Scientist: This site on an actinomycete cyclase mixes exposed aromatic rings and prolines with arginines, glutamines and open backbone. How does a nanobody cover the greasy parts while satisfying the polar ones?

The target sequence is MIIARMAPADEHEVAAIFGSYDQTSMPHEIGVRSRSLFRFHELYVHLIEFDRPGPEAMKIAQSLPDFRRISEELRPYITAYDPNWQSPRDAMAQRFYHWTAAPEGVARPQAGGRR

The starting nanobody is QVQLVESGGGLVQPGGSLRLSCAASGFDPSESVDSAMGWFRQAPGQGLEAVAAILYFFPFTYYADSVKGRFTISRDNSKNTLYLQMNSLRAEDTAVYYCAATRDGETKTPESYDYWGQGTLVTVSS

Folding the sequences together gives this model.
């Protein structure tokens, strides 16, 4: 989860940039399961989920020209949260709690179990 | 073999503009998500100062407080070229300017940069 700054007026432009790339084959090549962008005042939050281990997904993404191009297109709109940032790791949110609702025992009936 | 070659330095009057270029060859940013390029400068009798830096895979840029609003760092991926647009130049901007590249992501720390150009002199004088 990436935390940064974005002016409220820029949210539609940022969404359009991601939307243009998310309609290509690139999310599938990387293994992106979902992308969510949130704004709270001038706070920008980017939540991305992969269908594979994050390091593997990022290694694929690093080799794709379109992945670098996204960063260049976002640069006018997205700035570091901390003005004293040193590295990209300073934009990563720390997960301090995680809970998932487990399935209740054996396989669940399908909604279309009447097939 | 990584090579960084700066150009565009010269003599300019106060309030003038220059554009520095850094032609990069052999540097592969895809080896690290932390890959970055930057501009450093050294005035006579002084140490290296980080001027600006740009990441390859994140939209973040760094500028020294002394250059914010006057200098713009950019990169042309199709040419493997880093730029520094310097506007509203002042006498205190007189220095040798170095292009540098790193895979280790500490964008303001000269010791984190593995590759350096030869430097290009910028002189701001009446």
């Amino acid at each position: 989860m990436i935390i940064a700054r974005m002016a409220p007026a820029d949210e539609h432009e940022v969404a359009a940039i991601f939307g243009s790339y998310d309609q290509t084959s690139m999310p599938h090549e990387i293994g992106v399961r979902s992308r969510s962008l949130f704004r709270f005042h001038e706070l920008y939050v980017h939540l991305i989920e992969f269908d594979r281990p994050g390091p593997e997904a990022m290694k694929i993404a690093q080799s794709l020209p379109d992945f670098r191009r996204i960063s260049e297109e976002l640069r006018p709109y997205i700035t570091a949260y901390d003005p004293n940032w040193q590295s990209p790791r300073d934009a990563m949110a720390q997960r301090f709690y995680h809970w998932t609702a487990a399935p209740e025992g054996v396989a669940r009936p399908q909604a279309g179990g009447r097939r | 073999q990584v090579q960084l070659v700066e150009s565009g330095g010269g003599l300019v009057q106060p309030g003038g503009s220059l554009r520095l270029s850094c032609a990069a060859s052999g540097f592969d940013p895809s080896e690290s998500v932390d890959s970055a390029m930057g501009w450093f400068r050294q005035a006579p009798g002084q140490g290296l100062e980080a001027v600006a830096a740009i990441l390859y895979f994140f939209p973040f840029t760094y500028y020294a407080d002394s250059v914010k609003g006057r200098f713009t760092i950019s990169r042309d991926n199709s040419k493997n070229t880093l730029y520094l647009q310097m506007n509203s130049l002042r006498a205190e901007d007189t220095a040798v300017y170095y292009c540098a590249a790193t895979r280790d992501g500490e964008t303001k720390t000269p010791e984190s940069y593995d590759y350096w150009g030869q430097g290009t002199l910028v002189t701001v004088s009446s």

Colleague: We can compare each variant with the incumbent, the best design so far. All structures and binding effects here are computed estimates, untested by experiment. Numbering runs sequentially along each chain and follows no antibody scheme.

Scientist: Is the interaction likely to be reinforced by changing the binder's Phe58 to Ile?

Colleague: No, it is predicted to be badly undermined. In CDR2, Phe58 rests against target Pro88, and its backbone hydrogen-bonds to target Ser71 and Arg75. With Ile, no reliable complex emerges, so a shorter, branched side chain probably cannot replace the ring.

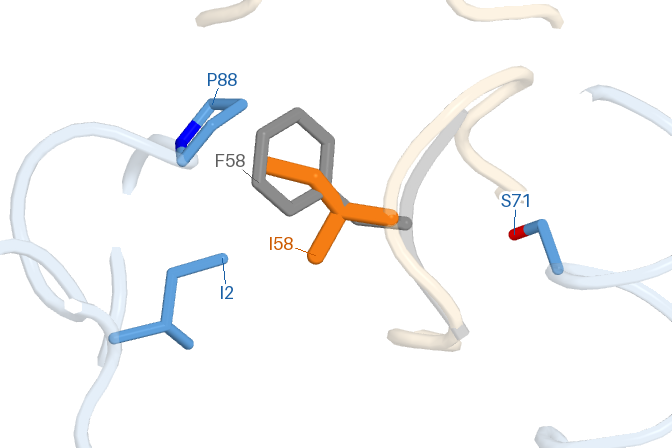
Phe58 to Ile, with the old side chain gray, the new one orange, and target Ile2, Ser71 and Pro88 blue. The close-ups each come from a single predicted structure, whose polar contacts are dashed; the text counts only contacts that most of the models share.

Scientist: Does the Pro29 to Ala variant bind more tightly than the incumbent?

Colleague: No, predicted binding is essentially unchanged. Either residue at this CDR1 position only grazes target Arg68, so little seems to be at stake. Pro29 stays.

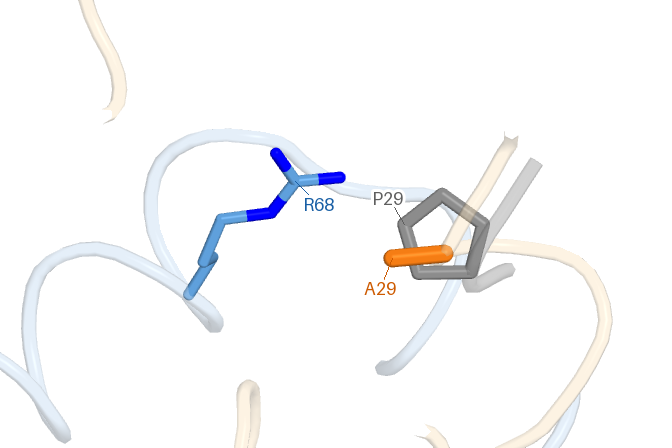
Pro29 to Ala, shown with target Arg68.

Scientist: Does combining Asp34 to Asn, Phe58 to Glu, Phe60 to Tyr and Gly105 to Leu improve binding?

Colleague: No, it makes predicted binding far worse. Asp34 in CDR1 has a salt bridge to target Arg89, while Phe60 in CDR2 nestles among target Ala4, Thr79, Ala80, Trp85 and Ala91. Gly105 in CDR3 merely brushes the target. Losing the charge pair or making the aromatic positions more polar could hurt, but the variant has no dependable placement, and no edit can be blamed alone.

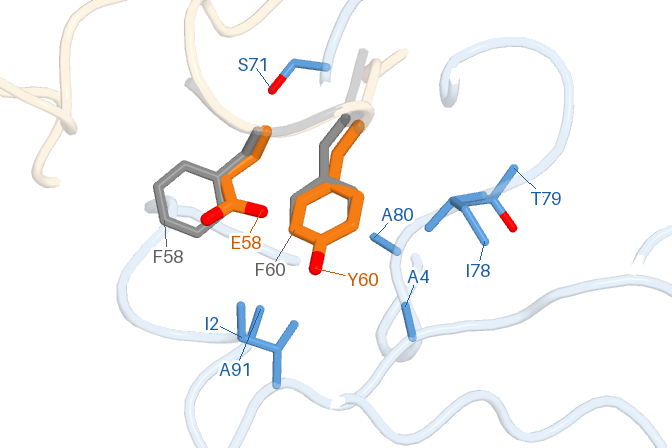
Phe60 to Tyr and Phe58 to Glu, with target Ile2, Ala4, Ser71, Ile78, Thr79, Ala80 and Ala91.

Scientist: Suppose Phe57 to Thr is introduced. What happens to binding?

Colleague: It is expected to weaken greatly. This CDR2 ring lies against target Gln62, Phe67 and Arg68. Thr may be too short to span them, though its complex is too uncertain to confirm that.

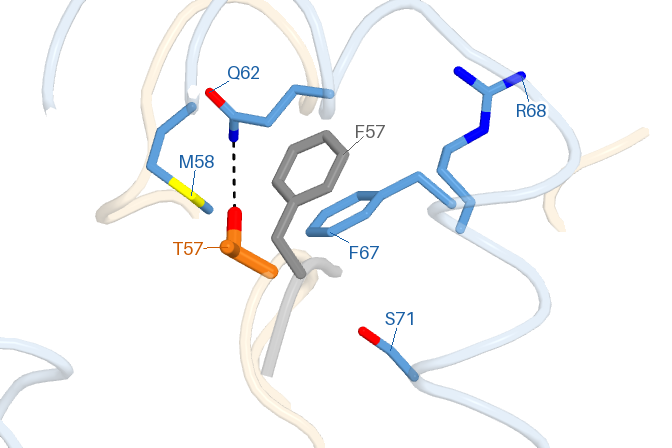
Phe57 to Thr, with target Met58, Gln62, Phe67, Arg68 and Ser71.

Scientist: Does Phe57 to His favor or disfavor binding?

Colleague: It favors binding in the prediction, and this variant becomes the incumbent. His keeps the same packing partners and the backbone hydrogen bond to target Ser71, and adds a hydrogen bond to the backbone of target Gln62. A flat ring with polar nitrogens appears to suit this partly polar patch.

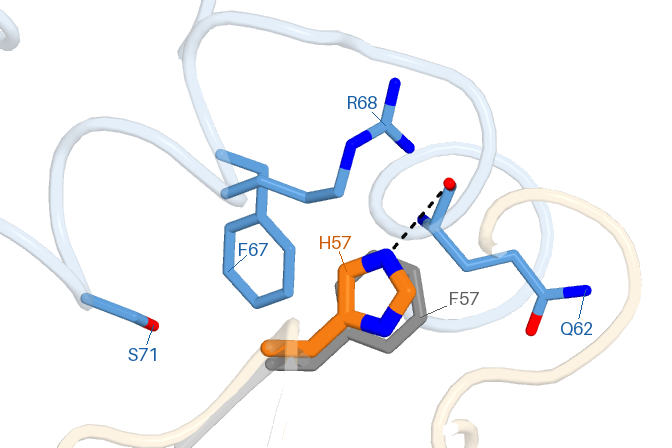
Phe57 to His, with target Gln62, Phe67, Arg68 and Ser71.

Scientist: Is Thr61 to Trp likely to reinforce the interaction?

Colleague: No, modeling suggests it severely undermines it. Thr61 in CDR2 sits against target Arg75, with a backbone hydrogen bond to target Trp85. The variant finds no convincing fit, perhaps because the indole lacks room.

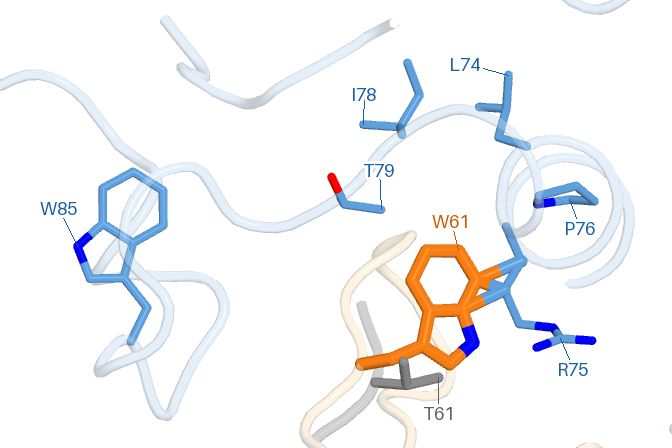
Thr61 to Trp, with target Leu74, Arg75, Pro76, Ile78, Thr79 and Trp85.

Scientist: With Pro29 to Arg, Glu31 to Tyr, Leu55 to Tyr and Glu106 to Ser, does the nanobody bind more tightly?

Colleague: No, computed binding is much weaker. In the incumbent, Pro29 meets target Arg68, the Glu31 backbone bonds to target Gln62, and Leu55 in CDR2 contacts target Trp85 and Pro88. Glu106 in CDR3 is peripheral. Repulsion between arginines or crowding at position 55 is plausible, but with combined edits and no trustworthy structure, the cause stays open.

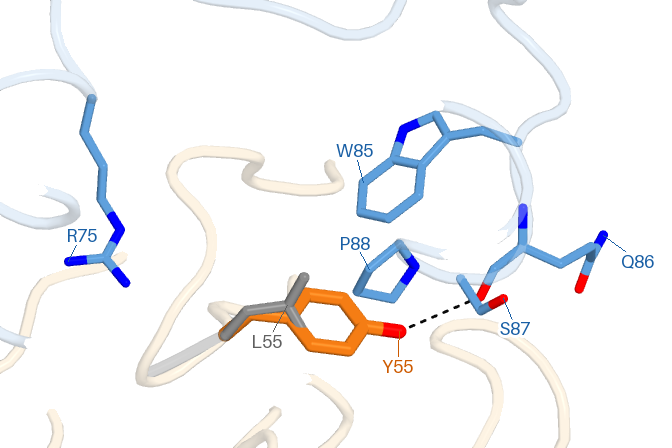
Leu55 to Tyr, with target Arg75, Trp85, Gln86, Ser87 and Pro88.

Scientist: Does Thr61 to Phe improve binding?

Colleague: No, it is predicted to make binding far worse. As with Trp, the nanobody cannot be placed reliably, which suggests that the space by target Arg75 and Trp85 excludes large rings.

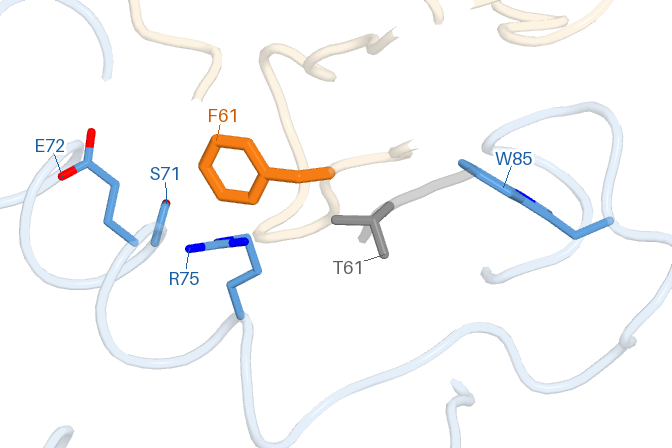
Thr61 to Phe, with target Ser71, Glu72, Arg75 and Trp85.

Scientist: Suppose the edit is Thr107 to Val. What happens?

Colleague: Binding is expected to improve, and Val107 joins His57 in the incumbent. This CDR3 residue keeps its contact with target Trp85 and its backbone pairing with target Gln86. The hydroxyl's hydrogen bond goes, while binder Thr109 gains one to Gln86. A similarly shaped but nonpolar side chain may sit better against the indole.

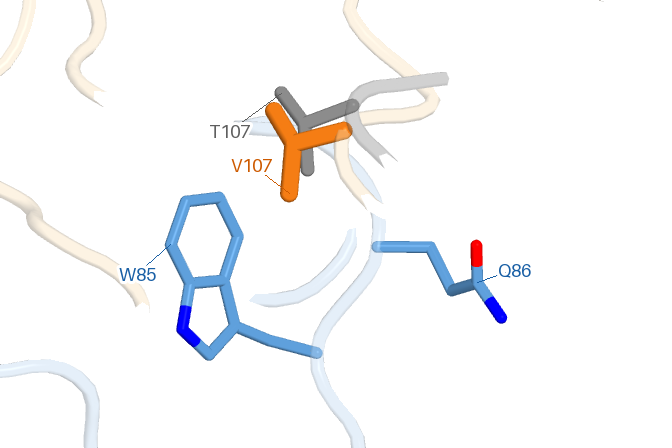
Thr107 to Val, with target Trp85 and Gln86.

Scientist: Comment on whether Thr61 to Asp favors or disfavors binding.

Colleague: It is predicted to do neither, so Thr61 stays. Asp still lies against target Arg75 and adds a salt bridge to it, while binder Phe60 gains contact with target Ile78. The cost of stripping water from the charges may cancel the benefit.

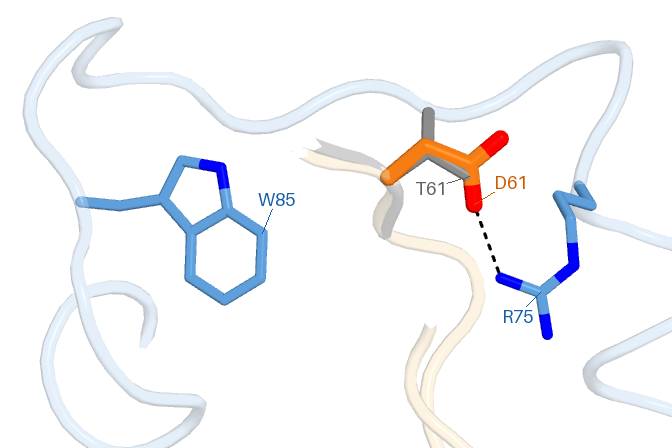
Thr61 to Asp, with target Arg75 and Trp85.

Scientist: Are Ile54 to Leu, Tyr56 to Asn, Phe58 to Ile and Thr109 to His together likely to reinforce the interaction?

Colleague: No, they are predicted to undermine it greatly. In the incumbent, Ile54 leans on target Arg75, Tyr56 leans on target Arg68, and Thr109 bonds to target Gln86. The variant yields no credible complex. Phe58 to Ile fares as poorly alone and may suffice to explain this, leaving the other edits unjudged.

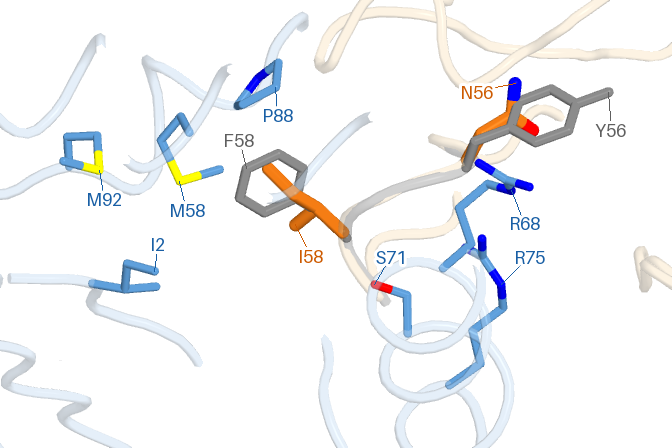
Phe58 to Ile and Tyr56 to Asn, with target Ile2, Met58, Arg68, Ser71, Arg75, Pro88 and Met92.

Scientist: Does the Pro29 to Asp variant bind more tightly than the incumbent?

Colleague: No, modeled binding is much weaker. Asp forms a salt bridge with target Arg68, but binder Tyr56 loses its contact there, and the binder's framework Arg75 comes near that same positive charge. Thr109 also loses its bond to target Gln86. These shifts may outweigh the new bridge.

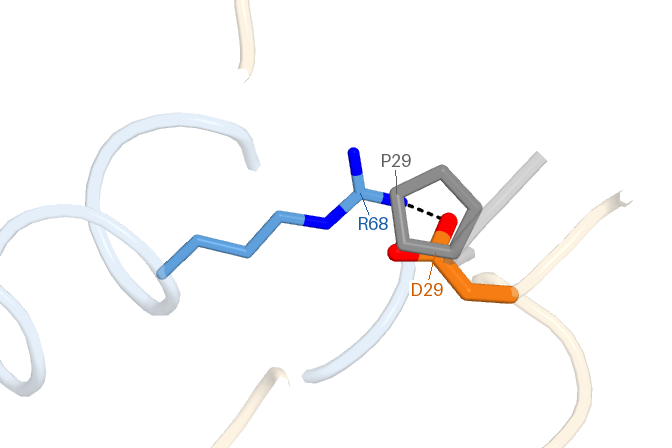
Pro29 to Asp, shown with target Arg68.

Scientist: Does changing His57 to Phe improve binding?

Colleague: No, it makes predicted binding worse. The ring keeps its neighbors, but the hydrogen bond to the target's Gln62 backbone disappears, as does binder Pro29's packing against target Arg68. That supports a role for the ring's polarity.

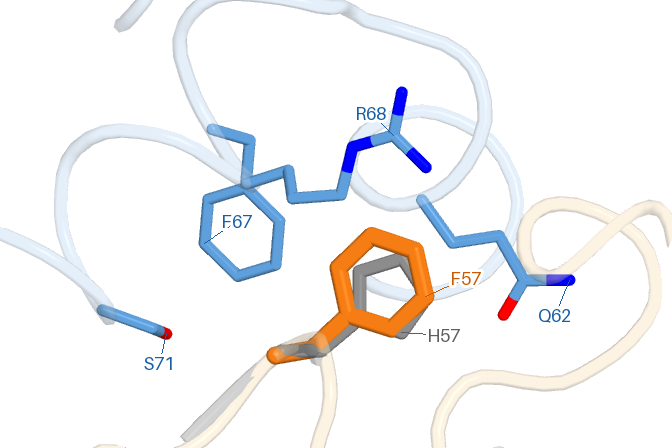
His57 to Phe, with target Gln62, Phe67, Arg68 and Ser71.

Scientist: Suppose Ile54 to Gln, Tyr56 to Phe, Asp104 to Thr and Lys108 to Arg come in together. What happens?

Colleague: Binding is predicted to improve, and all four enter the incumbent. In CDR3, Lys108 only rests on target Gln86, whereas Arg also reaches target Asn84 and hydrogen-bonds to its backbone and that of Trp85. The backbones of Arg108 and Thr104 bond to target Gln86 and Arg89, respectively. Gln54 and Phe56 keep their predecessors' contacts. Elsewhere, binder Val33 gains target Met58, and Thr61 leaves target Arg75. Arginine's hydrogen-bond donors suit exposed carbonyls, but the credit belongs to the set.

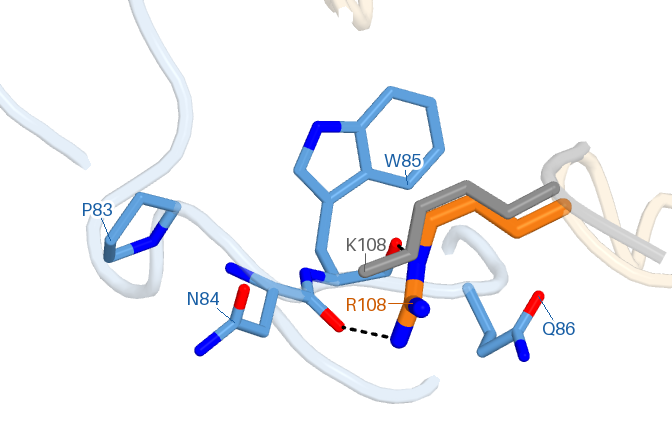
Lys108 to Arg, with target Pro83, Asn84, Trp85 and Gln86.

Scientist: Is the interaction likely to be reinforced by Ser32 to Gly?

Colleague: No, it is predicted to be strongly undermined. Both residues only skim target Gln62. Binder Glu31 loses its backbone bond to that glutamine, while Asp34 gains contact with target Pro88. These contacts hardly explain so large a drop, though glycine may loosen CDR1.

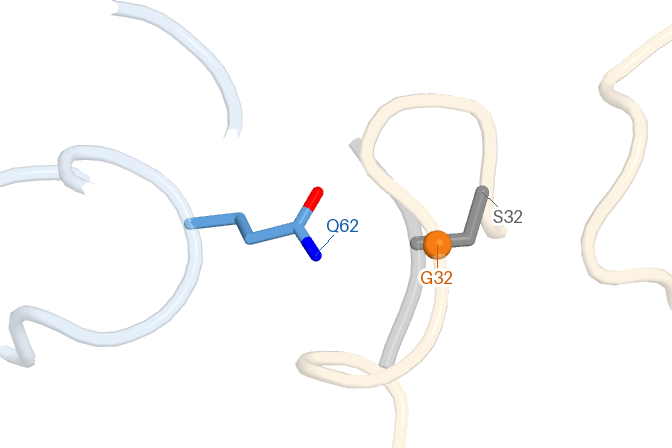
Ser32 to Gly, shown with target Gln62.

Scientist: Which design ranks best overall?

Colleague: The one carrying Gln54, Phe56, His57, Thr104, Val107 and Arg108, which is predicted to bind far better than the start.

Its sequence is QVQLVESGGGLVQPGGSLRLSCAASGFDPSESVDSAMGWFRQAPGQGLEAVAAQLFHFPFTYYADSVKGRFTISRDNSKNTLYLQMNSLRAEDTAVYYCAATRTGEVRTPESYDYWGQGTLVTVSS

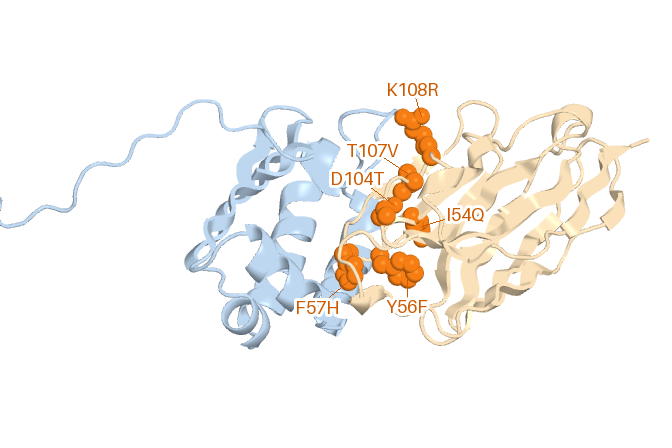
The whole final complex, with the target pale blue, the binder pale orange, and side chains that differ from the start as orange spheres.

Scientist: What does this target want from a binder?

Colleague: The predictions favor a nonpolar CDR2 core of Leu55, Phe58, Pro59 and Phe60, although only Phe58 among them is varied alone. Beside it, they favor a hydrogen-bonding ring, His57, facing target Gln62. In CDR3, they prefer nonpolar Val107 against target Trp85 and, as part of a group, Arg108 along that loop's backbone. CDR1 contributes backbone bonds to target Gln62 and Asp34's salt bridge to target Arg89.

They disfavor Thr at binder position 57, Ile at 58, large rings at 61, Gly at 32 and Asp at 29. An added salt bridge to a target arginine brings no predicted gain at either position tried, so charge pairing alone is a poor guide here.